# Editing a minibinder against a bacterial glycosyl transferase

The target is a bacterial family 1 glycosyl transferase, or possibly one domain of it. The starting binder is an 86-residue miniprotein.

Target sequence: MIVVNARFLSQNISGVQRYAIEISRQLKILGYGVRFFAPNNLIHKELADELDVEIIGNLTGHLWEQYELPRYLSKLRNPLLLNLCNTAPLFYKNNVVTLHDIAFERYPRTFSWKFRYAYQLAIPRIARSSKKLLTDSAFSKDEISAVYGVDRNKIDIVHCSVSGRFCFSEKETTEKYILAVSSLNYQKNFHALIQAFNLLKDKNIKLYLVGAINKNFADHKLVENIESNSNIKFMGRVNDDELVQLYSNALCFVYPSLYEGFGIPPLEAQACGCPCVVSSAASLPEACADSVVYCDPFDVSDMAKKIQLVVNDETLRGELRAKGFENIKRFSWTKSAKQIIQIIEGLQ

Starting binder: SRYERRKRRFLRQFRMWFAMLLYDQLNGGNDDFDYDDFDFDDEAELIEEISKLGYMSKEEAKELYRTMLRKMLELFDEEEDEDDDE

Structure prediction before any mutation:
């Protein structure tokens, strides 16, 4: 018997929860015999019904995960537990854990000190004690092995993918814009992007920023710079249909991140036919290969030069669109779920 | 002793970690809550806060806390034995 830790059904969706949702759907579609256990505070009730989720316990959050979940599993003879969202019950040994990245170890100032302190106690111990670790990329595998001393043979790479809802959907528009999608925090590097945007020669091009501001970690000067430039439009959060339209009609998508576990947004952009300028850092070369224009995320002038190159060259944009469509074929949630099944079956 | 100093530091880490688990429970994941206003150095206070969740007795709250503390101390002792073997 195999159990999936379905705590992600009580959380708002980010890249981590998207991975968990997509993998879980594929496990169900493939007919793989798993049971999903969750706390009683579900947000995603329709998905919970789809997965035939079993509600256990009375606690929620990490306390449910650390105390009630393993107690319940002990009554079922300690089955293999698949954890898809970085954390797992610390005192449960029969774990397979997806540790997406260790950004909190490399960029600690984007996280509260209490979060860091608690996670620095738990995560290294979970990583060392689990039967198997899964992670998003070869880059993240190297990081986990180097920082936590985990044997590389214990870590398998399972790539992310993009939702099938991302596809080209052009509407007529006269507005020219560059698109960036992410939270406005330090490791996403929007400071450098705004500086690079201000260096562009063509003043008729807008910069559209999609995402949430993390008030705990947002630079007040970043917010000021956004509000003071009439060519920068902060759109906040948008729904997926709006995001598809934004990707589909942009001159290019810029992803200037300093650190990523995989990098789903460039793939979303590529699925919508959008040319990409992407940081050469972290896992991004692994996700994007030769399908994008790479920039140095630490060099504002290089970033501006690469953006200008793509914006000015319609032939290059056509080539990047075609390469993007080919690049996304390297990945699928079905392929990733099948890989996870093979890994689990190899542990039994 | 060195062991006793390391154990005291480890227990403080545990109480902070446990406080964060309890905070997550009480706040439903609300990021606006200030962790610094919540003092969890007192074990009796932590047990009292668990019991206020409304679906367990004070004795059940003690059992939850003591179960997690015992497991964490077992983990600490395993790690100390590994360090001594180096």
């Amino acid at each position: 018997m195999i159990v999936v830790n379905a705590r992600f059904l009580s959380q708002n969706i980010s890249g981590v929860q998207r991975y968990a949702i997509e993998i879980s759907r594929q496990l169900k579609i493939l007919g793989y015999g798993v049971r999903f256990f969750a706390p009683n505070n579900l947000i995603h009730k329709e998905l919970a019904d789809e997965l035939d989720v079993e509600i256990i316990g009375n606690l929620t959050g990490h306390l449910w995960e650390q105390y009630e979940l393993p107690r319940y599993l002990s009554k079922l003879r300690n089955p293999l537990l698949l954890n898809l969202c970085n954390t797992a019950p610390l005192f449960y040994k029969n774990n397979v854990v997806t540790l997406h990245d260790i950004a909190f170890e490399r960029y600690p100032r984007t996280f509260s000190w209490k979060f860091r302190y608690a996670y620095q106690l738990a995560i290294p111990r979970i990583a060392r004690s689990s039967k198997k670790l899964l992670t998003d990329s070869a880059f993240s595998k190297d990081e986990i092995s180097a920082v936590y001393g985990v044997d590389r043979n214990k870590i398998d790479i399972v790539h992310c993918s993009v939702s099938g809802r991302f596809c080209f959907s052009e509407k007529e528009t006269t507005e020219k814009y560059i698109l960036a999608v992410s939270s406005l925090n330090y490791q996403k590097n929007f400071h450098a992007l705004i500086q690079a945007f201000n260096l562009l020669k063509d003043k008729n091009i807008k910069l559209y920023l999609v995402g949430a501001i993390n008030k705990n970690f947002a630079d007040h000067k970043l917010v000021e710079n956004i509000e003071s430039n009439s060519n920068i439009k902060f759109m906040g959060r948008v729904n997926d249909d709006e995001l598809v339209q934004l990707y589909s009609n942009a001159l290019c998508f810029v992803y200037p991140s300093l650190y990523e576990g995989f990098g789903i947004p460039p793939l979303e952009a590529q699925a919508c036919g959008c040319p990409c300028v992407v940081s050469s850092a972290a896992s991004l070369p692994e996700a994007c290969a030769d399908s994008v224009v790479y920039c140095d995320p630490f060099d504002v002038s290089d970033m501006a030069k690469k953006i200008q190159l793509v914006v000015n060259d319609e032939t290059l944009r056509g080539e990047l669109r075609a390469k993007g469509f080919e690049n996304i074929k390297r990945f699928s949630w079905t392929k990733s779920a099948k890989q996870i099944i093979q890994i689990i079956e190899g542990l039994q | 002793s060195r062991y006793e100093r390391r154990k005291r530091r480890f227990l403080r880490q545990f109480r902070m970690w446990f406080a964060m688990l309890l905070y997550d429970q009480l706040n439903g994941g609300n990021d606006d809550f200030d962790y610094d206003d919540f003092d969890f150095d007192d074990e009796a206070e932590l047990i009292e806060e668990i019991s206020k969740l409304g679906y367990m007795s004070k004795e059940e709250a003690k059992e939850l806390y003591r179960t997690m503390l015992r497991k964490m101390l077992e983990l600490f002792d395993e790690e100390e034995d590994e360090d001594d073997d180096e």

The site is largely helical. One stretch of the target supplies H62, L63, Q66 and Y67, and another runs from W113 to R125, mixing aromatic, aliphatic and basic side chains. Loops add N58 to G61, L90 and F91. The binder meets this surface with its first and third helices and some loop residues.

All structures and outcomes here come from computation, not from experiment. Each mutant is built on the best design so far, called the reference, and compared with it.

## W17I/D24Q

In the binder's first helix, W17 nestles among target Q66, L90, A118, L121 and A122, while D24 hydrogen-bonds to the backbone of target H62. Carrying W17I/D24Q, the binder is predicted to be greatly impaired in binding.

I17 reaches only target L121, and Q24 makes no lasting contact. Isoleucine is probably too small to replace the broad indole ring, though the lost hydrogen bond may matter too.

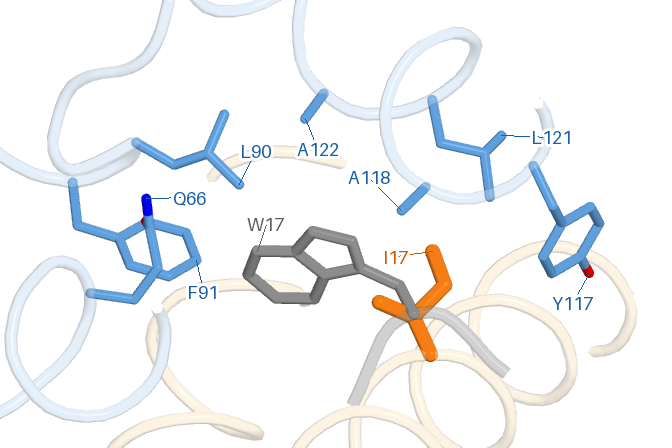
W17I near target Q66, L90, A118, L121 and A122, with the old side chain gray, the new one orange and target residues blue. Throughout, dashed lines are the polar contacts of just the one model drawn; some don't hold up in repeat predictions, and the text doesn't count them.

## M16F/L75E

Binder M16 lies against target W113 and Y117, and L75, in the third helix, rests on target L90. With M16F/L75E, the binder is expected to bind less tightly.

F16 keeps its neighbors and adds target K114. E75 trades its contact with L90 for a salt bridge to target R125. That charge pair may not repay the lost hydrophobic contact, but the two edits are not separated here.

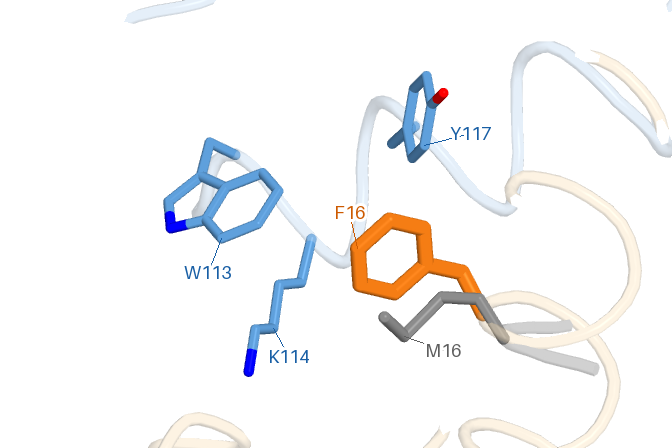
M16F beside target W113, K114 and Y117.

## L21T/D36N

Binder L21, in the first helix, fits against target H62, L63 and Q66, and loop residue D36 forms a salt bridge with target K114. With L21T/D36N in place, the binder appears in the model to fall far short of the reference.

T21 retains only H62, and uncharged N36 just grazes target W113 and K114. Either the reduced hydrophobic coverage or the missing charge could be responsible.

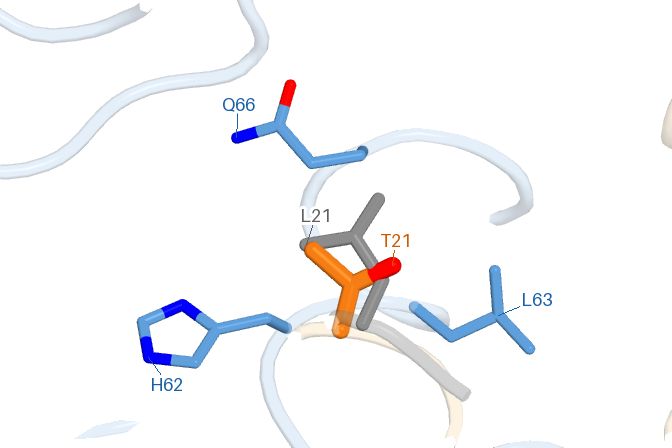
L21T with target H62, L63 and Q66.

## M16F/D39E

Binder M16, next to target W113 and Y117, again becomes phenylalanine, this time with an edit at D39, a loop residue without a stable contact. The predicted outcome of M16F/D39E is an improvement, and this mutant becomes the reference.

F16 spans target W113, K114, Y117 and A118, while E39 only brushes K114. Elsewhere, binder F10 gains target R125, and the backbone of binder G29 hydrogen-bonds to target N41 and G61. A ring plausibly suits the aromatic patch, which would point to L75E as the earlier liability, although M16F is never tested alone.

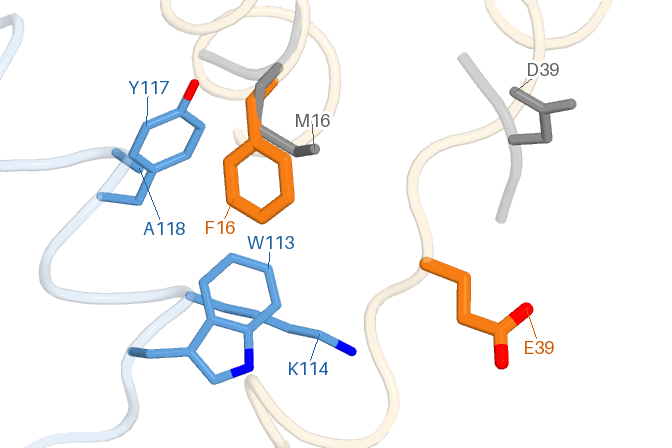
M16F/D39E with target W113, K114, Y117 and A118.

## L21F/K71E

Binder L21 sits against target H62, L63 and Q66, and K71, in the third helix, leans on target F91. L21F/K71E is predicted to be strongly unfavorable for binding.

Both new residues keep the same partners, but binder F16 loses target K114 and A118. A bulkier residue at 21 may shift the helix. The charge reversal at 71 is another candidate, and the contacts do not settle it.

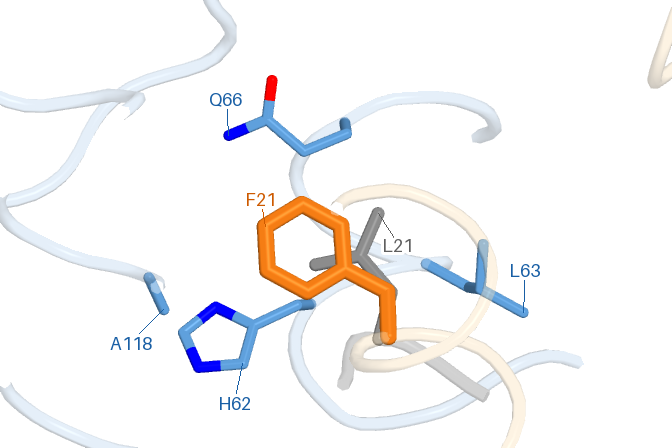
L21F among target H62, L63, Q66 and A118.

## Y35E/Y55G

These binder loop tyrosines touch different parts of the target: Y35 meets F115, and Y55 meets N58. Carrying Y35E/Y55G, the binder has weaker predicted binding than the reference.

E35 merely skims target S112 and K114, and G55 loses contact. Binder F10 also leaves target L121 and R125. Removing the rings probably costs buried surface, and glycine may loosen its loop.

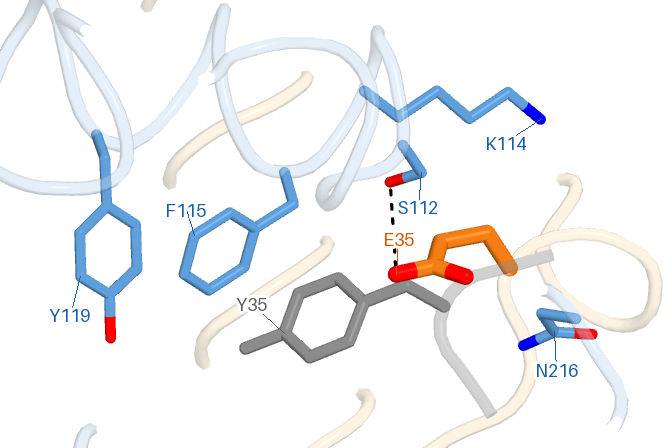
Y35E near target S112, K114, F115, Y119 and N216.

## F14I/G29L

Binder F14, in the first helix, lightly touches target L121, while loop residue G29 hydrogen-bonds through its backbone to target N41 and G61. With F14I/G29L, the binder is expected to bind much less tightly.

Neither new residue holds on to the target, and neighboring binder G28 loses its bond to N41. Glycine permits close approaches and backbone angles that leucine does not, so G29L is the likelier cause.

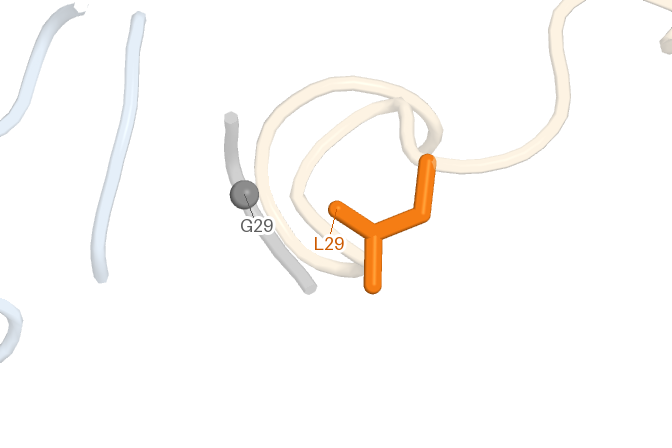
G29L, with the old binder laid onto the new pose and no target residue close enough to draw.

## Q25N/G29E

Binder Q25, in the first helix, contacts target L59, T60 and L63 and hydrogen-bonds to T60. G29 supplies the backbone bonds to target N41 and G61. With Q25N/G29E in place, the binder is modelled as underperforming the reference.

N25, a carbon shorter, no longer engages the target, and E29 only grazes target Q11. Binder G28 again loses N41, suggesting that this loop accommodates a side chain at 29 poorly, whether greasy or charged.

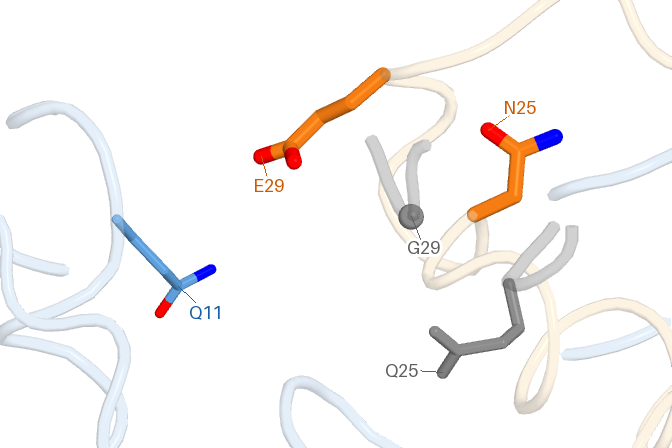
Q25N/G29E near target Q11, with the old binder laid onto the new pose.

## Y35V/M56L

These loop edits replace binder Y35, which rests on target F115, and M56, which brushes target L59. The computed outcome of Y35V/M56L is essentially no change in binding, so the reference stays.

V35 finds target N216, while L56 makes no persistent contact. A ring at 35 thus seems dispensable, and the Y35E/Y55G decline may reflect the added charge or the loss of Y55.

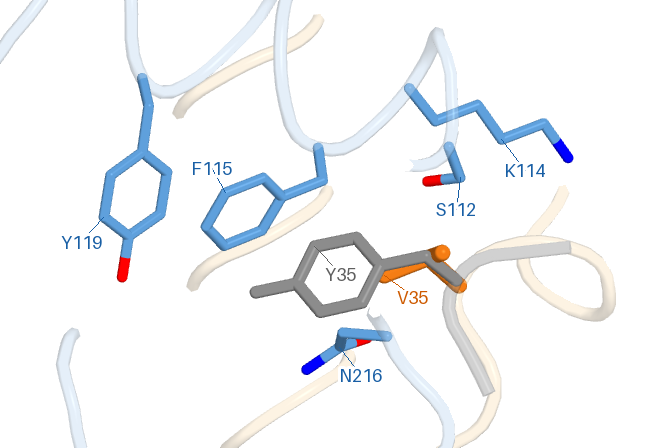
Y35V near target S112, K114, F115, Y119 and N216.

## F10M/M68R

Binder F10, in the first helix, covers target L121 and R125, and M68, in the third, lies along target Y67. F10M/M68R is predicted to be highly unfavorable for binding.

M10 keeps only faint contact with those partners. R68 still meets Y67, but binder M72 loses target L121. Thinner coverage of L121 and a new charge among hydrophobic side chains could both contribute.

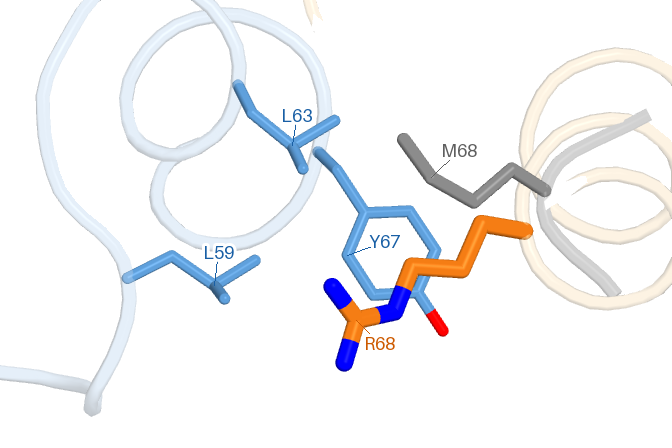
M68R near target L59, L63 and Y67, with the old binder laid onto the new pose.

## D24S/M72F

Binder D24 bonds to the backbone of target H62, and M72, in the third helix, bridges target F91 and L121. Carrying D24S/M72F, the binder is about unchanged in predicted binding, and the edits are not kept.

S24 preserves the hydrogen bond that Q24 lacked, so a short polar side chain may suffice there. F72 touches only F91. Binder W17 gains that target residue while F10 loses its partners, and such shifts may cancel out.

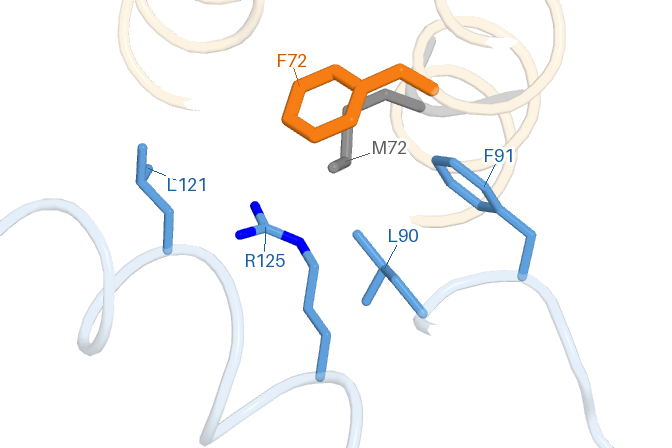
M72F with target L90, F91, L121 and R125.

## Y55N/K71M

Binder Y55 lies against target N58, and K71 against target F91. With Y55N/K71M, binding is expected to be far weaker.

N55 loses contact, as G55 did, while M71 stays on F91. Binder G29 also loses its bond to target N41. Tyrosine may help seat the binder, but K71 has now been replaced in both this mutant and L21F/K71E, so the lysine could matter too.

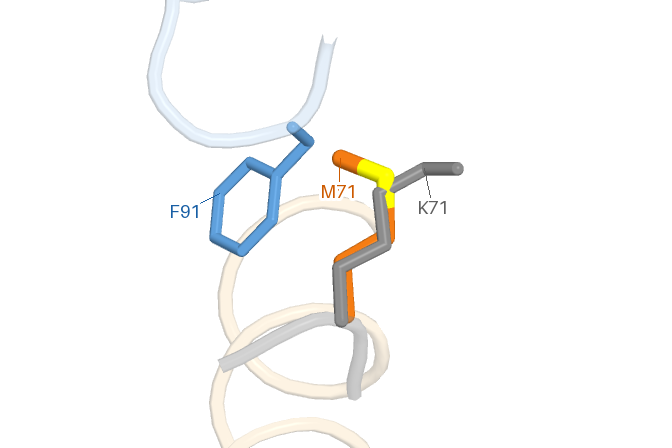
K71M beside target F91.

## R9K/L22V

Both positions are in the binder's first helix, where R9 skims target Y117 and L22 skims target L63. With R9K/L22V in place, the binder is predicted to outbind the reference. It takes over that role, with M16F/D39E retained.

Neither K9 nor V22 touches the target consistently. In the third helix, binder M68 gains target F91 and E79 settles against target R125. The effect may be indirect, as the edited residues' own contacts do not explain it.

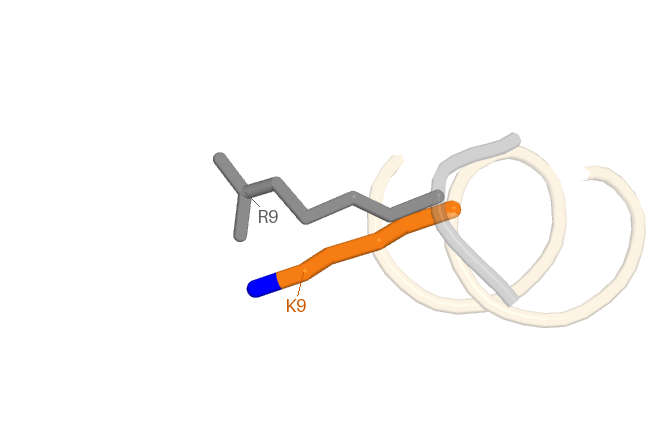
R9K, with no target residue close enough to draw.

## N30G/F33E

In the binder loop, N30 lightly touches target S10, Q11, N41 and I43, and F33 grazes target K215 and N216. The modelled outcome of N30G/F33E is no real change in binding, and the reference stands.

The G30 backbone hydrogen-bonds to Q11, and E33 brushes target F115. Binder D31 gives up its bonds to target R7 and Q11 but finds target N12. The loop seems to exchange polar contacts without net benefit.

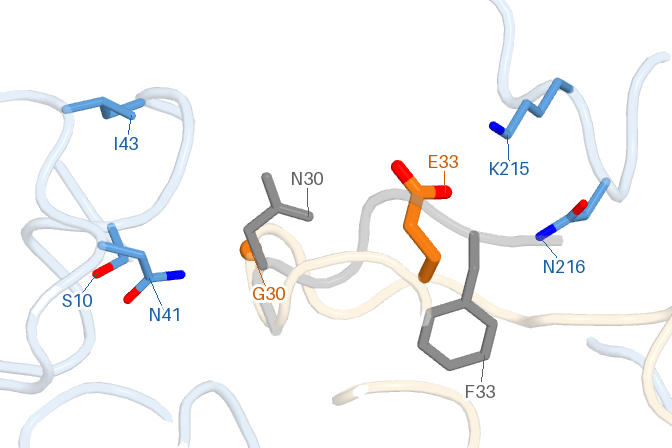
N30G/F33E near target S10, N41, I43, K215 and N216.

## Q13M/M68R

Binder Q13, in the first helix, touches target Y117 and L121 and hydrogen-bonds to the Y117 backbone. M68 now lies against target Y67 and F91. Q13M/M68R is predicted to be unfavorable for binding.

M13 adds target Q120 but cannot make the hydrogen bond. R68 keeps F91, leaves Y67 and bonds to the backbone of target Q66. Both mutants containing M68R decline, hinting that this aromatic neighborhood prefers an uncharged partner.

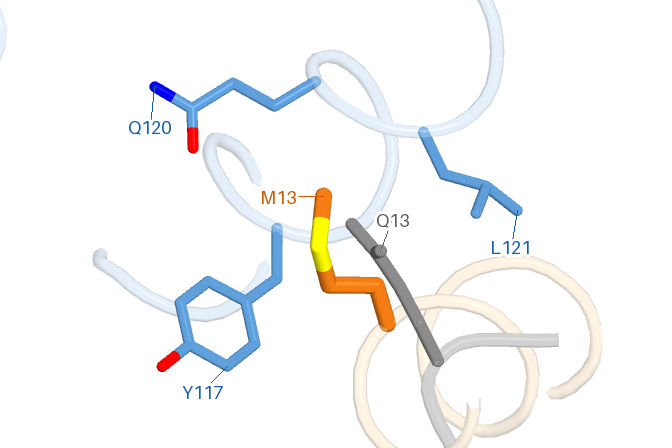
Q13M with target Y117, Q120 and L121.

## L21W/M72Y

Binder L21 contacts target H62, L63 and Q66, and M72 reaches target F91 and L121. Carrying L21W/M72Y, the binder is computed to bind far more weakly than the reference.

W21 keeps the same neighbors, while Y72 retains only F91. Binder F10 loses its partners, and Q13 its bond to target Y117. Similar losses accompanied the neutral D24S/M72F, so crowding by tryptophan is a plausible cause, though the tyrosine hydroxyl cannot be excluded.

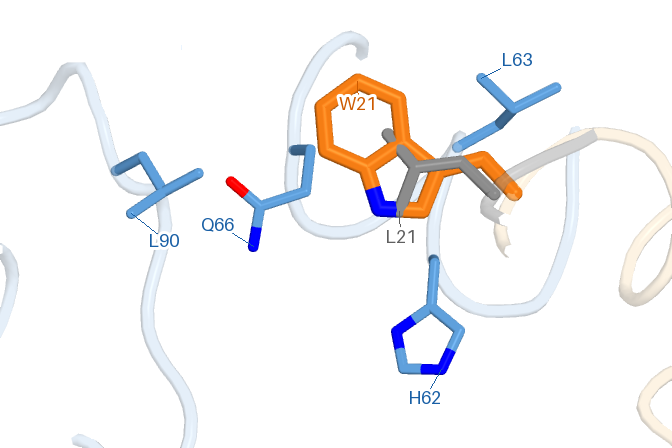
L21W among target H62, L63, Q66 and L90.

## What this target wants

The best design carries R9K/M16F/L22V/D39E. It is predicted to bind far better than the starting binder, with a confidently modelled interface.

Final binder: SRYERRKRKFLRQFRFWFAMLVYDQLNGGNDDFDYDDFEFDDEAELIEEISKLGYMSKEEAKELYRTMLRKMLELFDEEEDEDDDE

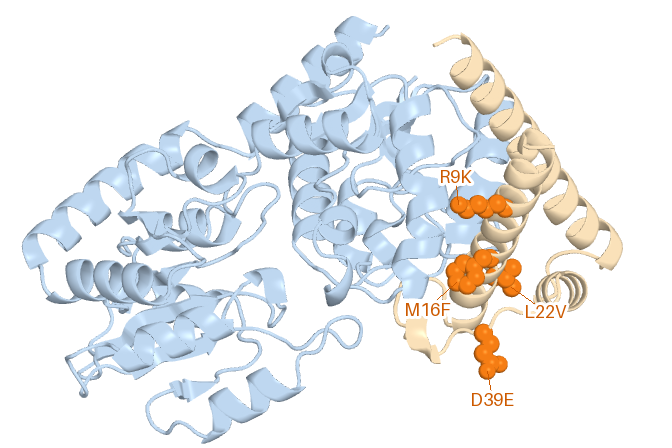
The final complex, with the target pale blue, the binder pale orange and side chains that differ from the start as orange spheres.

Because the edits come in pairs, each preference is an inference. The predictions favor a hydrophobic face on the binder's first helix: F10 over target L121 and R125, F16 beside target W113 and Y117, and the large W17 between target Q66, L90 and L121. Binder position 21 appears to need leucine's size against target H62 and L63, since mutants with threonine, phenylalanine or tryptophan there all fare much worse.

Around that face, the models favor polar binder side chains of the right reach: Q13 for the target Y117 backbone, aspartate or serine at 24 for target H62, and Q25 for target T60. In the loops, they favor G29 for backbone bonds to target N41 and G61, and Y55 against target N58. On the third helix, they favor M68, K71 and a hydrophobic residue at 72 around target F91, with L75 retained.

The predictions argue against shrinking W17, resizing L21, giving position 29 a side chain, or putting charge at 68 or 75. Binder positions 30, 33, 35 and 56 look more forgiving, though the only neutral replacement seen at 35 is valine.